# Nanobody design against S100-A8

Target, protein S100-A8: MLTELEKALNSIIDVYHKYSLIKGNFHAVYRDDLKKLLETECPQYIRKKGADVWFKELDINTDGAVNFQEFLILVIKMGVAAHKKSHEESHKE

Starting binder, a nanobody of 122 residues: QVQLQESGGGLVQAGDSLRLSCTTSGSGFIILASGWFRQAPGEEREFGASINSDGNTYYADSVKGRFTISRDNAKNTVYLQMNSLKAEDTAVYYCAAFVRLIGEPHPWRLYWGQGTQVTVSS

Folding the sequences together gives this model.
């Protein structure tokens, strides 16, 4: 039986696979695939940085594709931003 | 248990066609994507063609326009129609299936077939 956190992780992994399985290397999200991922899965405050900027930032090993570990960097940044927007009452904590 | 079996390889002449088949057997899984890869002697395995569960297909530039991937979901079978074969298409062809196992906590698996030899003579 999966915990709520495990279910959330599996959803994140399923999103990665939706884009990593478009081209034949099943564990890679290429630049054009990342663009589709950003447009479909991400809110405007993430998308506004642009696909080329995100790709350069995420492709840490510079092999021309975003692997799952690198994709999690995007997820972390999305999570931080989303959490901050939920608590955007500047006079509180 | 999930197993992939390729068939349809062989020796042909340049300009000929071949059709490869890959059947995925077993139970308790959903196929998310399938693909064909190839490996020539002394080379690394390279991508040829893929098809995902939405029916999106993608081809390497070296085979685009000559090869066609298709599938029959009722038979869990993926096909590679190879037309206008060239000597440089000579390789072992491997099918791959990326699946989601049913009822497993970490269900993603990549399976490979054992390969089928395609030899194109001039």

Residues are numbered sequentially along each chain, not by an antibody scheme. The site combines the target's helical residues N10, I13, D14, H17 and L21 with its loop residues L2, I22, K23, G24, N25, F26, H27 and Y30. At the start, the binder's CDR3 covers the helical face and reaches target L2, F26 and H27, while CDR1 lies against L21 and F26, and CDR2 against K23.

All structures and outcomes here come from computer prediction, not from experiment.

## The loop and the aromatic patch

The first mutant changes Y to H at position 58 in CDR2, where the tyrosine rests against target K23. Predicted binding is essentially unchanged. Histidine keeps that contact, so a smaller ring seems to serve equally well, and the starting design remains the running best.

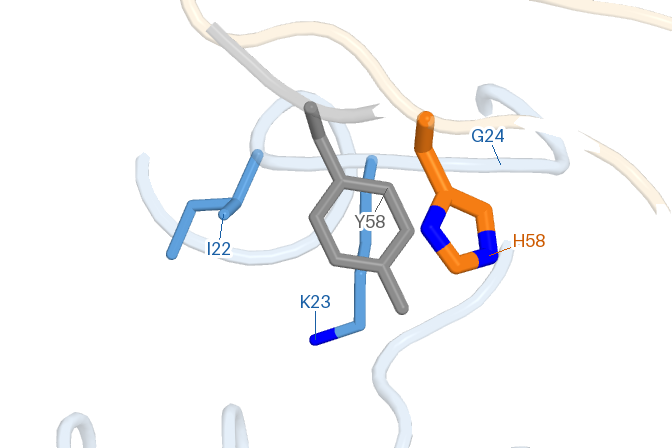
Y to H at position 58 beside target I22, K23 and G24, with the old side chain gray, the new one orange and target residues blue. In every panel, a dashed line is a polar contact in that particular model; the text goes by what most predictions agree on, which may be fewer bonds.

In CDR3, F to Y at position 98 alters a ring that sits among target H17, L21, F26 and H27. The modelled interaction gets stronger, and this mutant becomes the running best. Tyrosine keeps the packing and adds hydrogen bonds to both histidines, which probably explains the gain in this setting.

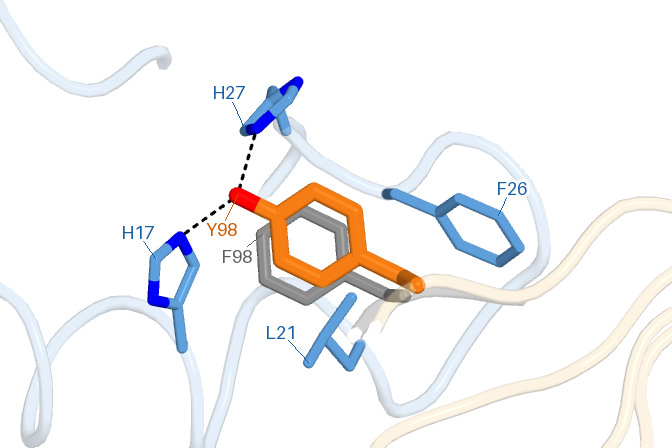
F to Y at position 98, among target H17, L21, F26 and H27.

Y to N at position 98 then replaces that packed, hydrogen-bonded ring with a short amide. The mutant is predicted to bind far worse and is dropped. It has no reliable modelled placement on the target. Asparagine can form hydrogen bonds, but it likely lacks the reach and surface to cover this patch.

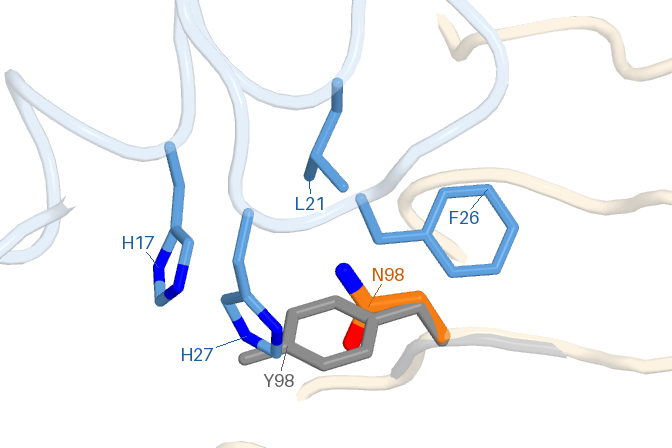
Y to N at position 98, overlaid on the earlier pose with target H17, L21, F26 and H27.

## Polar contacts along the helix

Binder N52 in CDR2 forms a hydrogen bond with the backbone of target L21. With N to A at position 52, predicted binding is sharply reduced, and the edit is not kept. The docking becomes uncertain. A methyl group cannot make that bond, which suggests that the amide helps fix CDR2 in place.

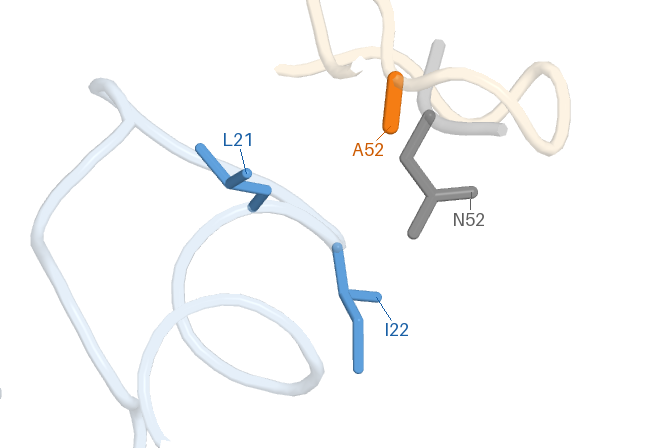
N to A at position 52, near target L21 and I22.

R to I at position 100 changes the CDR3 residue that makes a salt bridge with target D14. The edit is computed to be unfavorable and is set aside. No dependable pose emerges, and the loss of a positive charge facing the aspartate is a plausible cause.

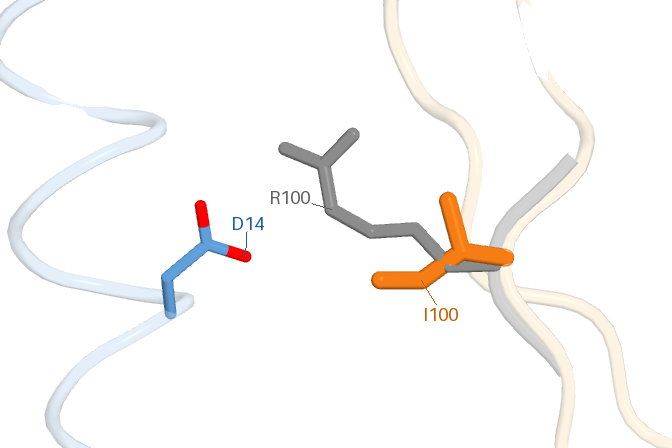
R to I at position 100, overlaid on the earlier pose with target D14.

## Around K23, F26 and H27

One mutant combines Y to M at position 58, A to I at position 97 and L to E at position 110. Beforehand, binder Y58 touches target K23, A97 has no consistent contact, and L110 lies against target F26. Predicted binding is improved, and all three edits enter the running best.

Binder M58 now spans target K23, G24 and Y30, while I97 grazes F26. Binder E110 still packs against F26 and gains a hydrogen bond to target H27, as binder Y98 loses its own. In CDR2, S50 settles against target G24, and N52 adds packing and a backbone hydrogen bond with target I22. The gain may come from this closer fit, but no single edit can be credited.

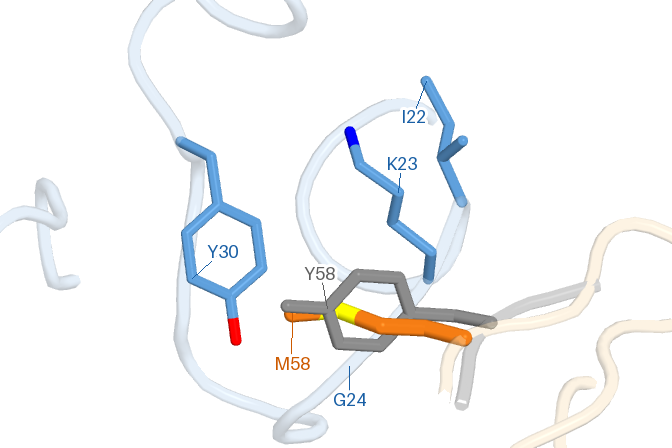
Y to M at position 58, with target I22, K23, G24 and Y30.

Next comes M to W at position 58, where methionine touches target K23, G24 and Y30. The modelled interaction gets weaker, so methionine stays. Tryptophan keeps K23 and G24 but loses Y30, perhaps because its rigid double ring fits the loop less well.

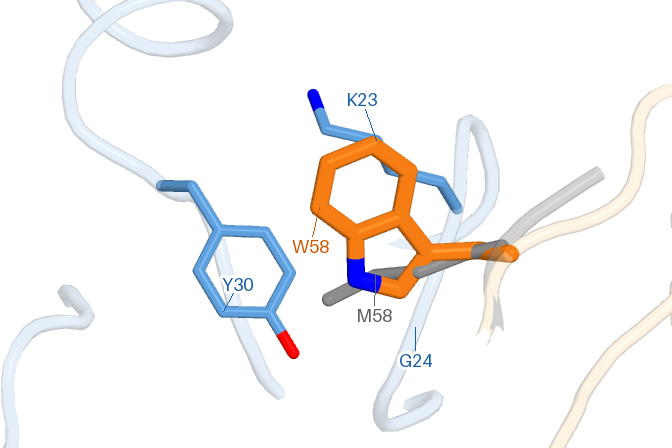
M to W at position 58, with target K23, G24 and Y30.

Y to F at position 98 removes a hydroxyl bonded to target H17, from a ring that also touches target L21, F26 and H27. This mutant is predicted to bind better and takes over as the running best. Phenylalanine packs against H17, L21 and F26, with no hydrogen bond. The preference has reversed, possibly because binder E110 now satisfies target H27 and the hydroxyl no longer repays the cost of burying it.

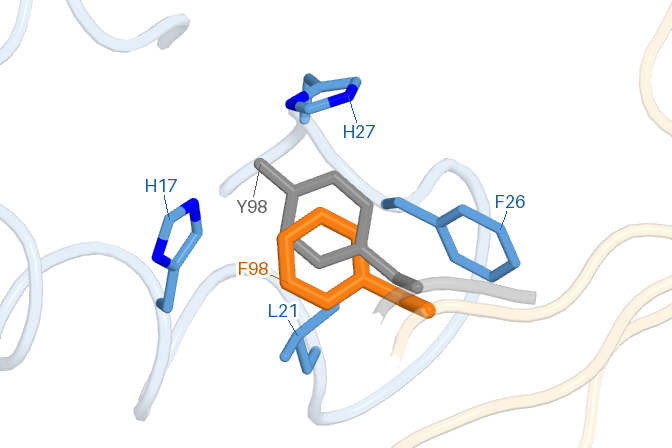
Y to F at position 98, among target H17, L21, F26 and H27.

## CDR1 and CDR2 against the loop

A to I at position 33 comes together with S to A at position 53 and M to Y at position 58. Binder A33 touches target L21 and F26, S53 has no lasting contact, and M58 meets target K23, G24 and Y30. Predicted binding is about the same, and none of the edits is carried forward.

Binder I33 additionally reaches target K23, and framework F37 meets target F26. Binder Y58 keeps methionine's partners, and A53 stays out of contact. However, binder N52 loses its bond to target L21 and its packing with I22, and binder H106 leaves target L2. Gains and losses may cancel.

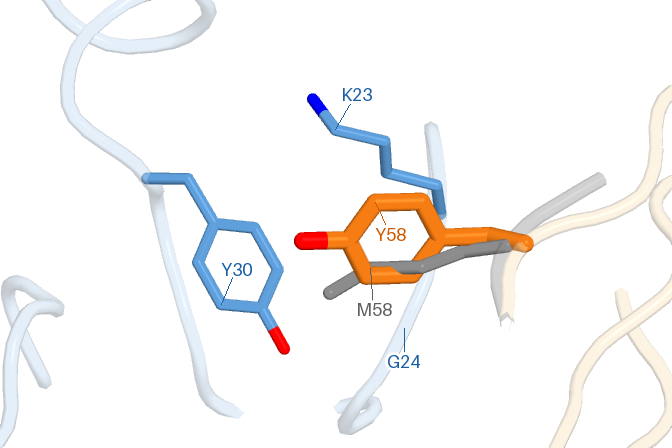
M to Y at position 58, with target K23, G24 and Y30.

Another mutant pairs S to R at position 50 with R to N at position 100. The serine lies against target G24 and bonds to its backbone, while the arginine pairs with target D14. The modelled interaction gets much weaker, and both edits are discarded.

Binder R50 bonds to the backbone of target S20, L21 and G24 and packs against L21, K23 and F26. Binder M58 gains target I22, but N52 loses it, A33 loses target F26, and N100 has no stable partner. Crowding and the missing salt bridge could each outweigh the new contacts.

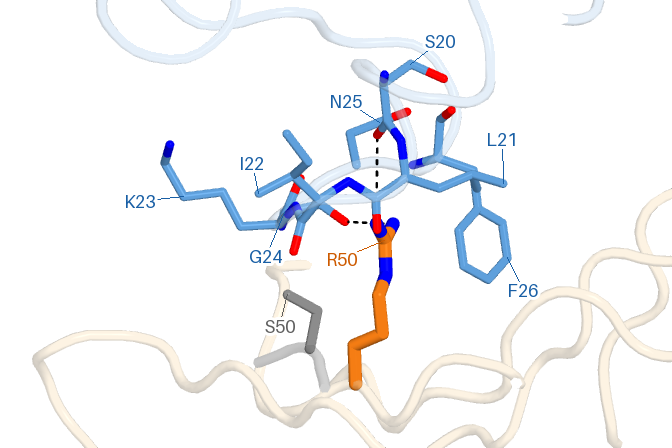
S to R at position 50, beside the target stretch from S20 to F26.

S to A at position 50, made alone, removes the hydroxyl that bonds to the backbone of target G24. It is computed to be strongly unfavorable and is not kept. Alanine has no steady contact and the binder shifts, with F47 losing target G24 and N52 losing target I22. The serine's hydrogen bond probably holds this surface in register.

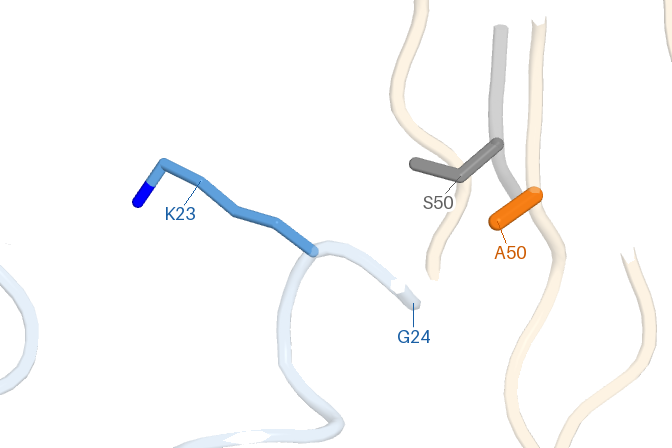
S to A at position 50, near target K23 and G24.

A to I at position 33 returns, now with T to I at position 57. The alanine touches target L21 and F26, and the threonine has no regular partner. The mutant is predicted to bind better and becomes the running best.

Again binder I33 adds target K23 and F37 meets target F26, this time without the losses at binder N52. Fuller hydrophobic packing is a likely contributor. Binder I57 makes no steady contact, but an indirect effect is possible, so the credit belongs to the pair.

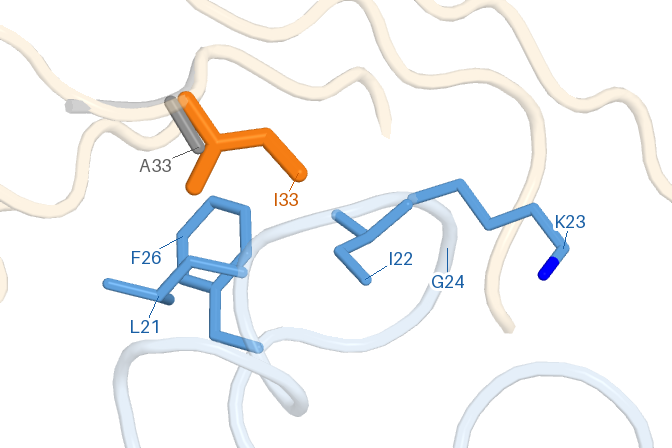
A to I at position 33, with target L21, I22, K23, G24 and F26.

## Across the loop and the helical face

M to Y at position 58 is now made alone, at the contact with target K23, G24 and Y30. The modelled interaction holds level, and the running best keeps methionine. Tyrosine reaches the same residues and seems an equivalent fit. Elsewhere, binder H106 gains a hydrogen bond to target N10 while W108 loses one to target H17.

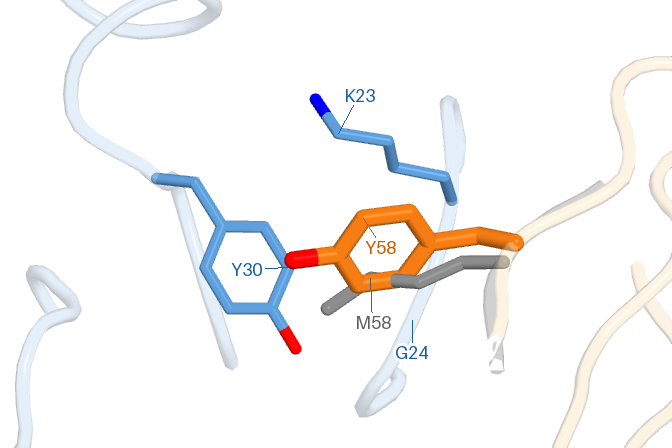
M to Y at position 58, beside target K23, G24 and Y30.

In the running best, binder R100 only brushes target D14. With R to Y at position 100, predicted binding is greatly reduced, so arginine stays. The mutant cannot be placed with confidence. So slight a contact does not explain the drop, though arginine may supply longer-range attraction or support the shape of CDR3.

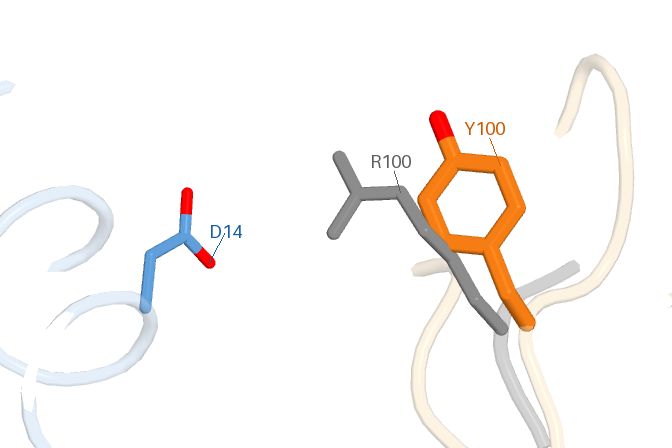
R to Y at position 100, overlaid on the earlier pose with target D14.

G to F at position 35, N to G at position 56 and M to Y at position 58 are made together. Binder G35 just reaches target F26, N56 rests on target I22, and M58 covers target K23, G24 and Y30. The combination is predicted to bind much worse and is dropped.

The pose moves. Binder F35 packs against target L21 and F26, G56 loses contact, and Y58 now touches target I22 and bonds to K36. Binder I33 loses target K23 and F26, and S50 trades its bond to target G24 for one to I22. Since Y58 alone is neutral, the bulk at 35 or the lost side chain at 56 is the likelier cause.

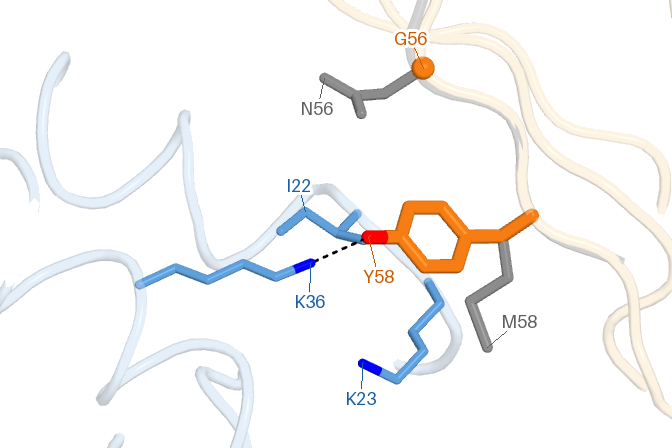
M to Y at position 58 and N to G at position 56, with the old binder overlaid on the new pose near target I22, K23 and K36.

S to A at position 53, which has no steady contact, is paired with M to Y at position 58, which touches target K23, G24 and Y30. Predicted binding is effectively unchanged, and neither edit is adopted. The contacts change just as they do with Y58 alone, suggesting that the hydroxyl at 53 matters little.

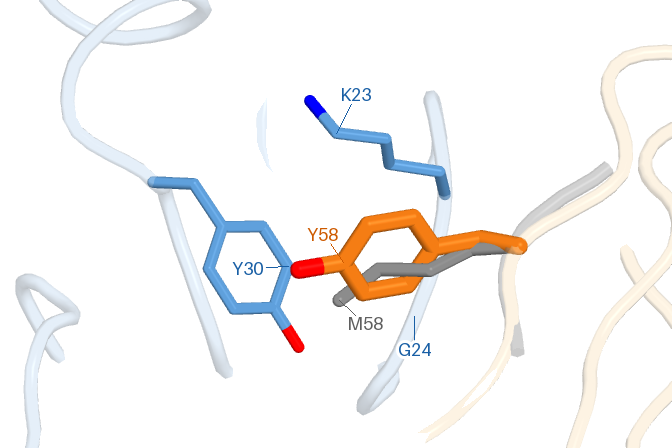
M to Y at position 58, against target K23, G24 and Y30.

P to Q at position 107 alters a CDR3 residue with no consistent target contact. The edit is computed to be neutral, and proline is retained. Glutamine also finds no partner. Binder H106 gains packing with target N10 and a hydrogen bond to D14, while W108 loses its bond to D14, apparently an even exchange.

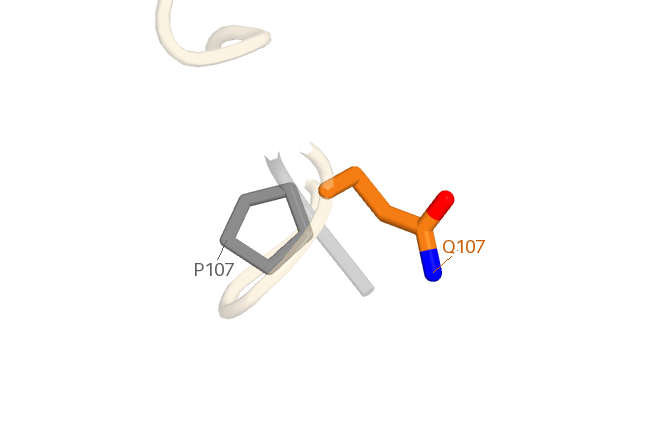
P to Q at position 107, with no target residue close enough to be drawn.

S to L at position 50 replaces the serine that sits against target G24 and bonds to its backbone. The modelled interaction gets far weaker, and the edit is left out. No trustworthy pose is found. Leucine cannot make the hydrogen bond and is probably too large for the space.

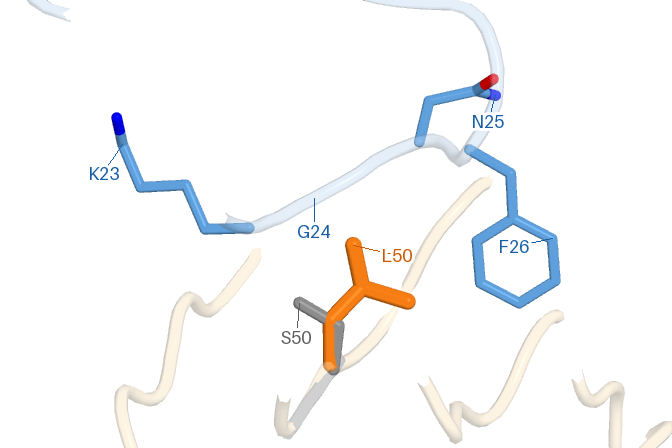
S to L at position 50, overlaid on the earlier pose with target K23, G24, N25 and F26.

## What the target wants

The overall best is the mutant that introduces I33 with I57. It also carries M58, I97 and E110, with the original F restored at 98. It is predicted to bind far better than the start, and its interface is modelled with confidence.

Final binder: QVQLQESGGGLVQAGDSLRLSCTTSGSGFIILISGWFRQAPGEEREFGASINSDGNIMYADSVKGRFTISRDNAKNTVYLQMNSLKAEDTAVYYCAIFVRLIGEPHPWREYWGQGTQVTVSS

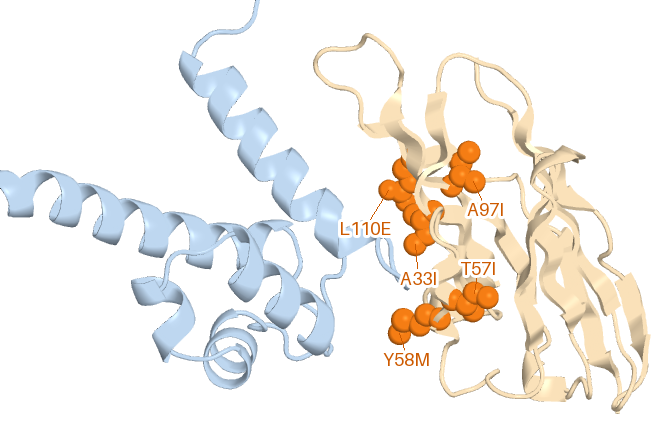
The whole final complex, with the target pale blue, the binder pale orange and side chains that differ from the start as orange spheres.

The predictions favor hydrophobic cover for target L21 and F26, supplied by binder L32, I33, F37, A96 and F98. Position 98 wants an aromatic ring, with F preferred in the design where E110 bonds to target H27. The target's backbone from L21 to G24 wants compact polar partners, namely binder S50 and N52. On the helical face, the predictions favor keeping R100 near target D14. Binder W108, never edited, bonds to D14 and H17, while P105 and H106 cover target L2.

Binder position 58 accepts M or Y, and H in the starting design, while the edits at 53 and 107 make little predicted difference. The predictions argue against W at 58, N at 98, removing the hydrogen-bonding groups at 50 or 52, and uncharged replacements for R100. They also disfavor the combinations that put bulk at 35 or 50, where new contacts come with the loss of established ones along the target's loop.